# Nanobody variants against a phage tail assembly protein

A methionine on one of the target's helices marks the site, with the starting nanobody's framework and binding loops (CDRs) gathered around it. The target is a phage tail assembly protein from Caulobacteraceae. All structures and binding outcomes here are computational estimates, and none has been measured.

Target sequence: MAQVTLKKTIHHDGKAWTVVDFDPSLGALETFQEAVMAGGNEIKAMIELIAADGDTPIEVVRKMRQSDLEAAMAEVKQLDPLPSSTGSSPVPTGEGGEPSLPIRHTS

Starting nanobody: DVQLVESGGGVVQPGGSLRLSCVASGYAVSYMPMGWYRQAPGKEREKVAHILISGRTGYADSAKGRFTISRDESKNTVYLQMNSLRPEDTAAYYCRAYEMQLMRSYWGQGTLVTVSS

The predicted pose of the binder on its target:
């Protein structure tokens, strides 16, 4: 589950939104990847991802500042480092580089 | 940061084959959706193929049945096998990786493919 505190409160249908919660499915994450790789609008893809598997109406997500959308994406645990069974770097040893953000596995 | 280096381009006869390679450093290829794109002179860049984190692939209509994207995690490399090449496939081919959490695209320098008799 990902959660972001909004920098500015969003008002919609008589409710004030100060926090956005969402929990993207693996399928929603693949849909996002396909949209991005096809050259689609990345901000639109983020809005659709955040709204698809959360309690936040899409109209509220569309009012989020870009910095809050980006913060929300950074909180997606399915994109975080590997579970304990794969705790070492996934980068092949031949390059010597350190991965920025290895993908999180669900089992 | 992620760096991508393409190789394997060249001049080939119609009906020939080439394999393009994209070697990544700084991040594992199995943790990024990756793809091949091409741009012919005077045309817009277009997707040729992609491979998602799960390993699922997708292809442009022009590439289906002739081109295959694959990855080799042990070499941190993504390939594009191009068979039955046509003059219309002549373009600069670019490798792309998308880093999901930072939402950044990384592009290689491109490798030129020329299909001519």
């Amino acid at each position: 589950m990902a959660q972001v505190t909004l920098k500015k409160t969003i008002h919609h249908d008589g409710k004030a939104w100060t926090v956005v919660d969402f929990d993207p499915s693996l399928g929603a994450l693949e849909t996002f990847q396909e949209a991005v790789m096809a050259g689609g609008n990345e901000i639109k893809a983020m809005i659709e991802l955040i709204a698809a598997d959360g309690d936040t109406p899409i109209e509220v997500v569309r009012k989020m500042r870009q910095s809050d959308l980006e913060a929300a994406m950074a909180e997606v645990k399915q994109l975080d480092p590997l579970p304990s069974s794969t705790g070492s770097s996934p980068v092949p040893t031949g390059e010597g580089g350190e991965p920025s953000l290895p993908i999180r596995h669900t089992s | 940061d992620v760096q991508l280096v393409e190789s394997g381009g060249g001049v080939v006869q119609p009906g020939g084959s080439l394999r393009l390679s994209c070697v990544a450093s700084g991040y594992a290829v199995s943790y990024m959706p990756m793809g091949w794109y091409r741009q012919a002179p005077g045309k817009e860049r277009e997707k040729v193929a992609h491979i998602l984190i799960s390993g699922r692939t997708g292809y442009a209509d022009s590439a289906k049945g002739r081109f295959t994207i694959s990855r080799d995690e042990s070499k941190n490399t993504v390939y594009l096998q191009m068979n039955s090449l046509r003059p219309e496939d002549t373009a600069a081919y670019y490798c792309r990786a998308y880093e999901m959490q930072l939402m950044r695209s990384y592009w290689g320098q491109g490798t030129l493919v020329t299909v001519s008799s």

Numbering runs sequentially along each chain, with no antibody scheme. Mutations are always in the binder, and each variant is built on the incumbent, the best design so far.

## 1. Tyr31Ile and Pro33Tyr

In CDR1, Tyr31 rests on target Pro90, and Pro33 on target Gln33 and Met37. Next to the incumbent, the variant is predicted to bind far worse. Ile31 finds no steady partner. Tyr33 adds target Phe32, but the pose shifts and binder Arg56 loses its salt bridge to target Glu34. The ring may be too bulky here.

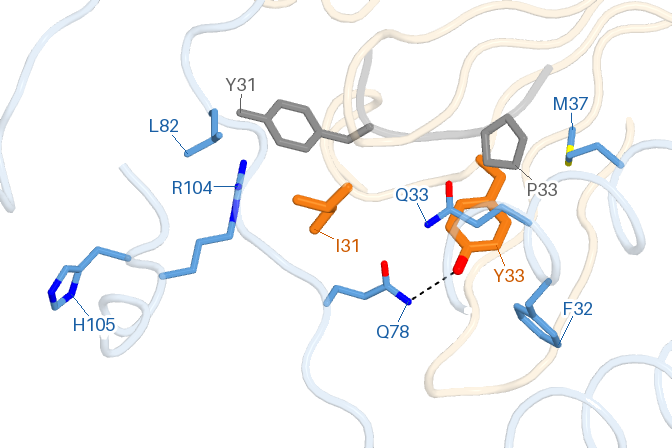
Tyr31Ile and Pro33Tyr near target Phe32, Gln33 and Met37, with old side chains gray, new ones orange and target residues blue. Each close-up shows one of several predicted models, with close polar atoms joined by dashes; only those that persist from model to model count as bonds in the text.

## 2. Gly26Asn and Met34Asp

Both sit in CDR1, where Gly26 grazes target Pro99 and Ser100, and Met34 grazes target Met37. The computed outcome is a large loss. No reliable pose emerges. Position 34 usually faces a nanobody's core, so a charge there may disturb the fold.

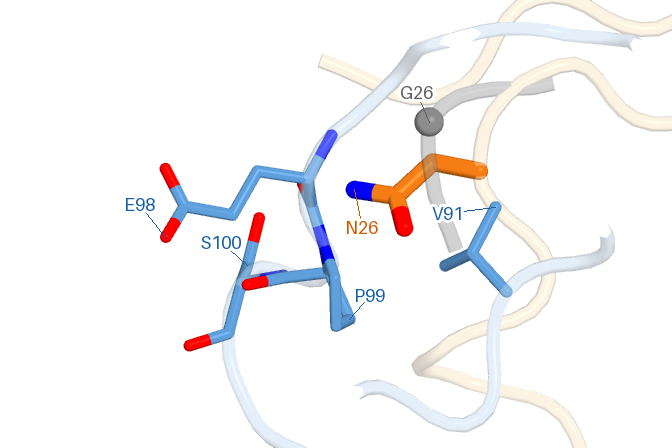
Gly26Asn, laid onto the earlier pose, near target Pro99 and Ser100.

## 3. Ile53Ser, Ser54Leu and Glu99Ile

In CDR2, Ile53 lies against target Gln33 and bonds to it through the backbone, while Ser54 hydrogen-bonds to target Glu30. Glu99 in CDR3 has no steady partner. The variant is expected to keep roughly the incumbent's affinity and is not retained. Ser53 keeps the backbone bond and adds side-chain bonding to Gln33, Leu54 meets target Leu26, and Ile99 stays free. Gains and losses plausibly cancel.

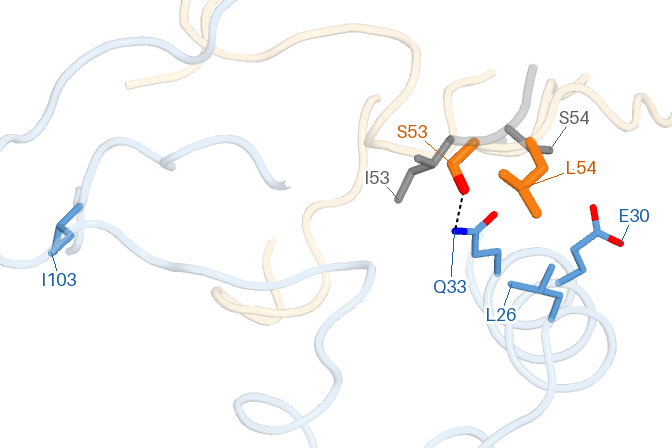
Ile53Ser and Ser54Leu near target Leu26, Glu30 and Gln33.

## 4. Gly35Leu and Leu52Ile

Gly35 in CDR1 just brushes target Met37, and Leu52 in CDR2 lies across target Glu30, Gln33 and Glu34. In the prediction, these mutations weaken binding. Ile52 keeps the same partners and Leu35 presses on Met37, but binder Tyr37 and Arg96 lose their hydrogen bonds to the target backbone. The added bulk may push the helix out of place.

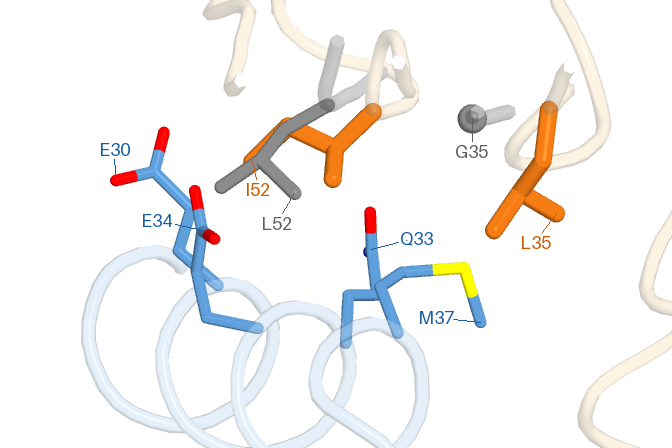
Leu52Ile and Gly35Leu near target Glu30, Gln33, Glu34 and Met37.

## 5. Tyr31Asn, Pro33Ser and Met103Leu

Tyr31 touches target Pro90, Pro33 touches target Gln33 and Met37, and Met103 in CDR3 sits against target Met46, Glu70 and Met73. Compared with the incumbent, the variant binds better in the model and takes its place. Ser33 hydrogen-bonds to Gln33 while staying on Met37, Leu103 keeps its predecessor's partners, and Asn31 makes only glancing contact. The new bond may help, although salt bridges are lost elsewhere and no mutation is isolated.

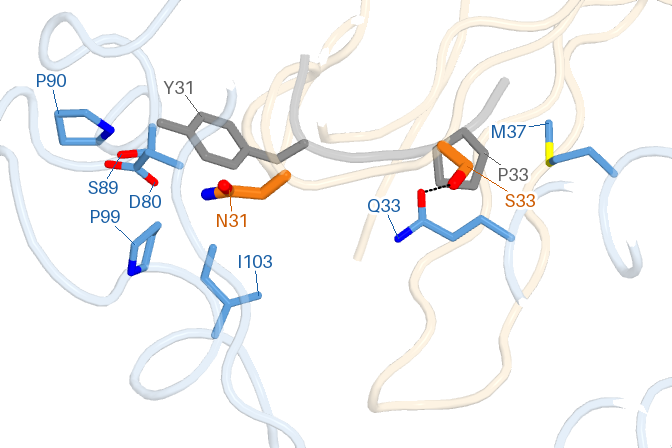
Tyr31Asn and Pro33Ser near target Gln33, Met37, Asp80 and Pro90.

## 6. Gly26Leu and Leu52Tyr

Gly26 now skims target Ile103, and Leu52 still spans target Glu30, Gln33 and Glu34. Against the incumbent, the predicted result is a large loss. The complex cannot be placed with confidence. Tyrosine may crowd the helix, or CDR1 may need glycine's flexibility.

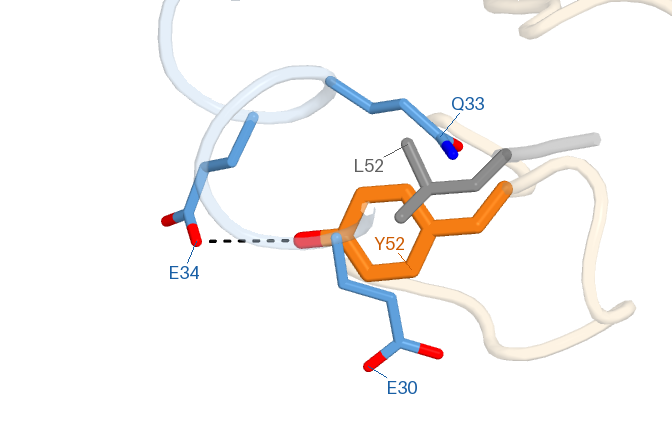
Leu52Tyr near target Glu30, Gln33 and Glu34.

## 7. Met34Gln, Leu52Phe and Tyr98Met

Met34 grazes target Met37, and Leu52 covers target Glu30, Gln33 and Glu34. Tyr98 in CDR3 contacts target Phe32 and Val36 and hydrogen-bonds to target Glu42. The variant is expected to lose much of its affinity. With no dependable pose, the cause is unclear, though a polar residue at 34 and a ring at 52 both echo earlier losses.

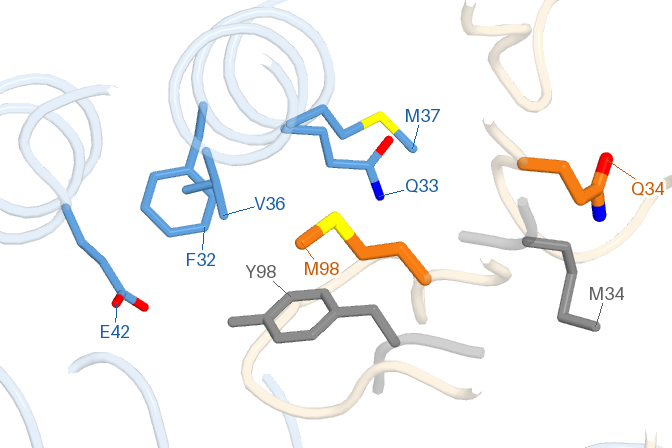
Tyr98Met and Met34Gln near target Phe32, Val36, Met37 and Glu42.

## 8. Ser54Gln and Glu99Asp

Ser54 hydrogen-bonds to target Glu30, and Glu99 has no lasting contact. These mutations strengthen predicted binding, and the variant becomes the incumbent. Gln54 lies against target Leu26 and hydrogen-bonds to target Gln33, so its length and amide tip seem to suit this mixed surface. Asp99 stays free but could shape CDR3, where Gln101 gains a bond to the backbone of target Ala74.

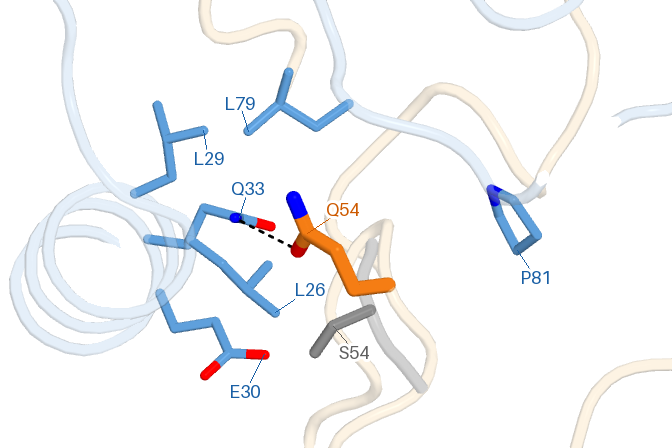
Ser54Gln near target Leu26, Glu30 and Gln33.

## 9. Asn31Gln, Gln54Phe and Arg96Tyr

Asn31 now hydrogen-bonds to target Gln78, and Gln54 engages target Leu26 and Gln33. Arg96 in CDR3 bonds to the backbone of target Val36 and leans on target Met37. Beside the incumbent, the variant is modelled to bind worse. Phe54 spreads over target Leu26, Leu29, Glu30 and Leu79, and Tyr96 stays on Met37, but all the mutated positions lose their hydrogen bonds. Extra packing apparently does not compensate.

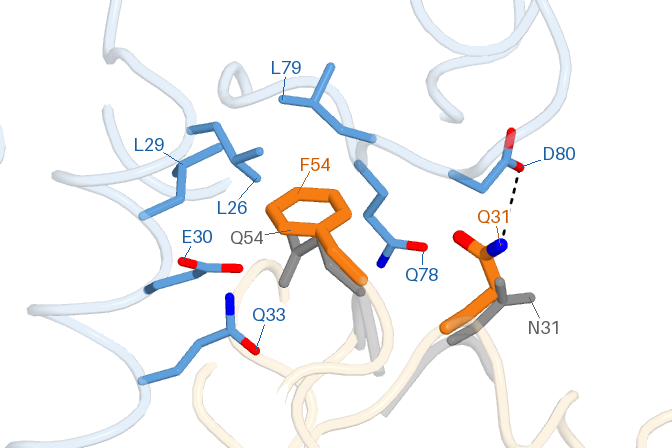
Gln54Phe and Asn31Gln near target Leu26, Leu29, Gln33 and Gln78.

## 10. Asn31Arg, Tyr98Thr and Leu102Arg

Asn31 bonds to target Gln78, Tyr98 engages target Phe32, Val36 and Glu42, and Leu102 in CDR3 has no steady partner. The computed outcome is a gain, making this the incumbent. The binder adopts a different pose, with Arg31 along target loop residues Pro81 and Pro83, while Thr98 and Arg102 make only faint contact. Removing the ring may permit the rearrangement, and added positive charge may suit the acidic surroundings.

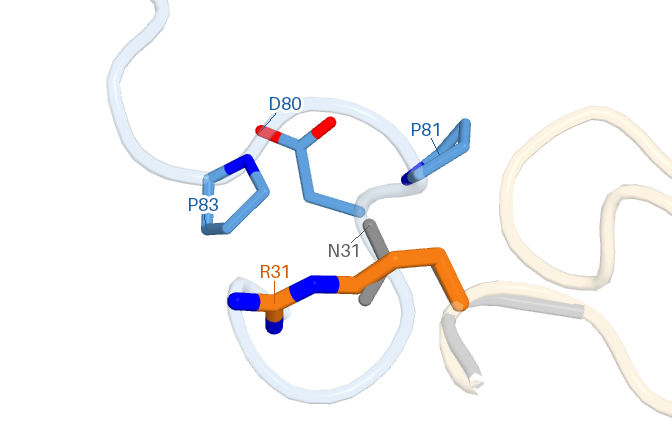
Asn31Arg near target Asp80, Pro81 and Pro83, with the old binder laid onto the new pose.

## 11. Asp99Leu and Ser105Asn

In CDR3, Asp99 now touches target Pro81, while Ser105 has no regular partner. The variant is predicted to hold about the same affinity, and the incumbent stays. Leu99 leaves Pro81, but Asn105 hydrogen-bonds to target Glu42 and binder Arg31 gains a salt bridge to target Asp80. This looks like an even trade.

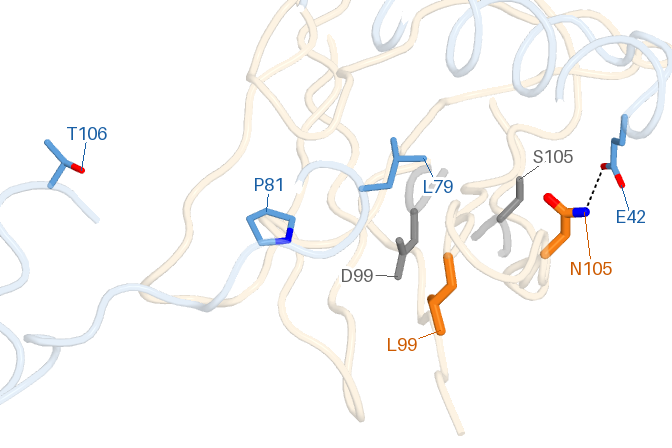
Asp99Leu and Ser105Asn near target Glu42 and Pro81.

## 12. Ser33Asn and Arg104Lys

Ser33 bonds to target Gln33 and touches target Met37, while Arg104 in CDR3 skims target Thr93 and Glu95. The pair greatly weakens modelled binding. The pose changes, yet Asn33 keeps both interactions and Lys104 grazes target Glu42. These contacts do not explain the loss.

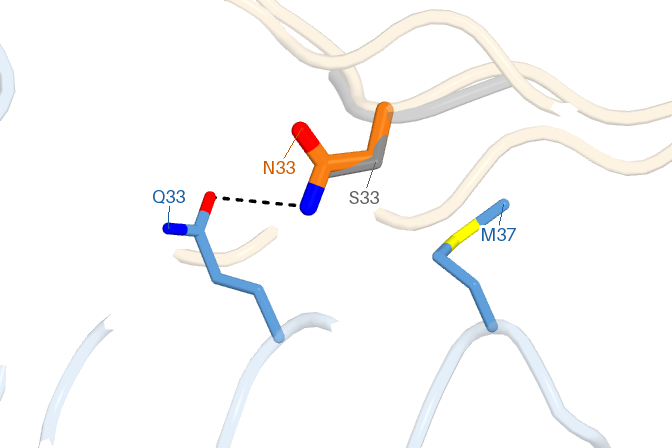
Ser33Asn near target Gln33 and Met37, with the old binder laid onto the new pose.

## 13. Thr98Ser, Asp99Ser and Tyr106Trp

In CDR3, Thr98 brushes target Val36 and Met37, Asp99 touches target Pro81, and Tyr106 rests on target Thr93. Relative to the incumbent, the variant is predicted to bind far worse. Ser98 hydrogen-bonds to target Glu42, but Ser99 and Trp106 have no steady partners. Binder Arg31 and Met32 also lose contact with target Pro83 and Pro81, respectively, suggesting a looser hold on that loop.

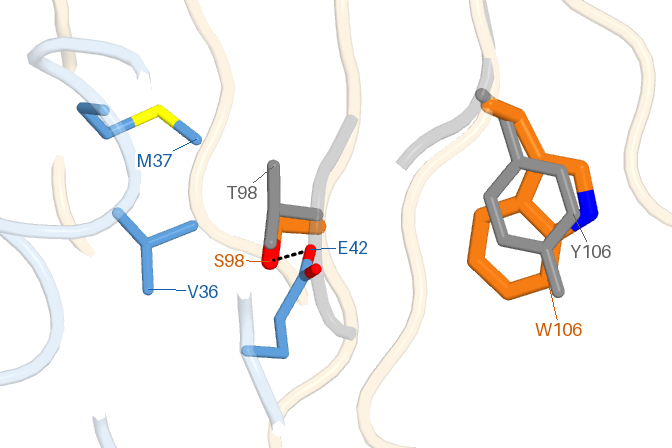
Tyr106Trp and Thr98Ser, with target Val36, Met37 and Glu42 drawn and the old binder laid onto the new pose.

## 14. Arg31Tyr and Arg102Tyr

Arg31 lies along target Pro81 and Pro83, and Arg102 grazes target Pro81 and Pro99. The predicted outcome is a loss. Tyr31 keeps both prolines and adds target Leu82, while Tyr102 makes little contact and binder Leu103 leaves target Phe32. The missing positive charge may matter, since the target is acidic.

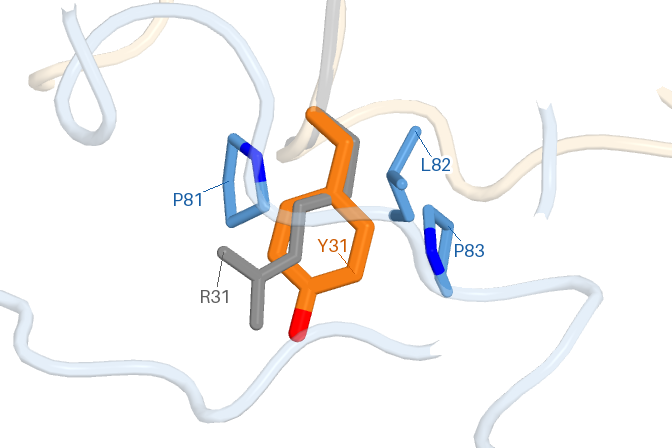
Arg31Tyr near target Pro81, Leu82 and Pro83, with the old binder laid onto the new pose.

## 15. Leu52Tyr and Gln54Thr

Leu52 spans target Glu30, Gln33 and Glu34, and Gln54 engages target Leu26 and Gln33. The variant is expected to lose affinity sharply. Tyr52 leaves Glu30, and the shorter Thr54 bonds there instead of reaching its former partners. Binder Tyr37 and Lys47 stop packing against target Met37, so the ring may lever the helix away.

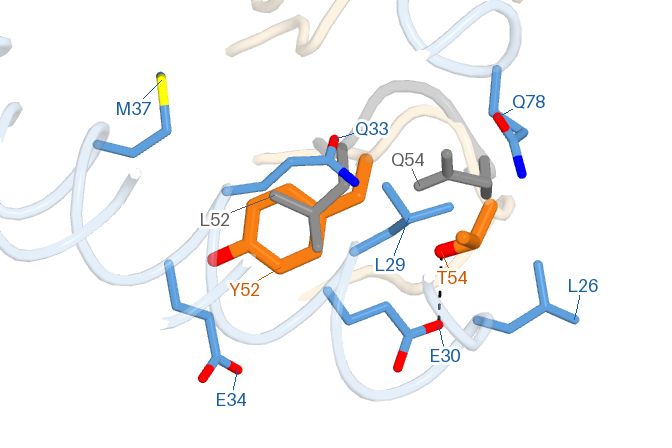
Leu52Tyr and Gln54Thr near target Leu26, Glu30, Gln33 and Glu34.

## 16. Gly26Leu and Leu52Tyr

This pair returns on the current incumbent, where Gly26 has no steady contact and Leu52 covers target Glu30, Gln33 and Glu34. The mutations greatly weaken computed binding. Leu26 remains free, and in a different pose Tyr52 leaves the helix for target Pro81. This again suggests that a ring fits poorly at 52.

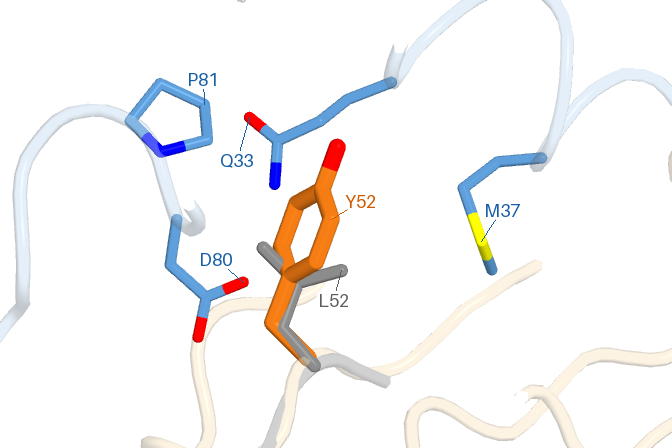
Leu52Tyr near target Gln33, Met37 and Pro81, with the old binder laid onto the new pose.

## The final design

Variant 10 is the best overall, with a confidently modelled interface and far better predicted binding than the start. It carries Tyr31Arg, Pro33Ser, Ser54Gln, Tyr98Thr, Glu99Asp, Leu102Arg and Met103Leu.

Final sequence: DVQLVESGGGVVQPGGSLRLSCVASGYAVSRMSMGWYRQAPGKEREKVAHILIQGRTGYADSAKGRFTISRDESKNTVYLQMNSLRPEDTAAYYCRATDMQRLRSYWGQGTLVTVSS

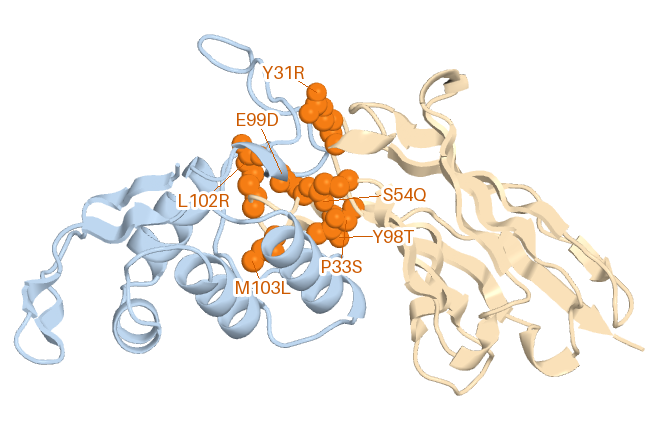
The final complex, with the target pale blue, the binder pale orange and side chains that differ from the start as orange spheres.

## What this target wants

The predictions favor a binder that encloses target Met37 and hydrogen-bonds to target Gln33. Binder Tyr37, Lys47, His50 and Arg96 surround the methionine, with Tyr37 and Arg96 also bonding to its backbone. Gln33 is met by a small polar serine at 33, the backbone at 53 and a long glutamine at 54. Leu52 lies along the helix, and Arg56 pairs with target Glu30 and Glu34.

In CDR3, hydrophobic Met100 and Leu103 cover target Phe32 and Val36, while Gln101 bonds to the backbone of target Met73, Ala74 and Val76. Arg31 follows the target's proline-rich loop, and arginines at 31 and 102 together fare better than tyrosines.

The predictions argue against aromatic rings at 52, larger residues at 33 or 35, polar replacements for Met34 and replacing Gly26. Every variant combines mutations, so each of these preferences is an inference.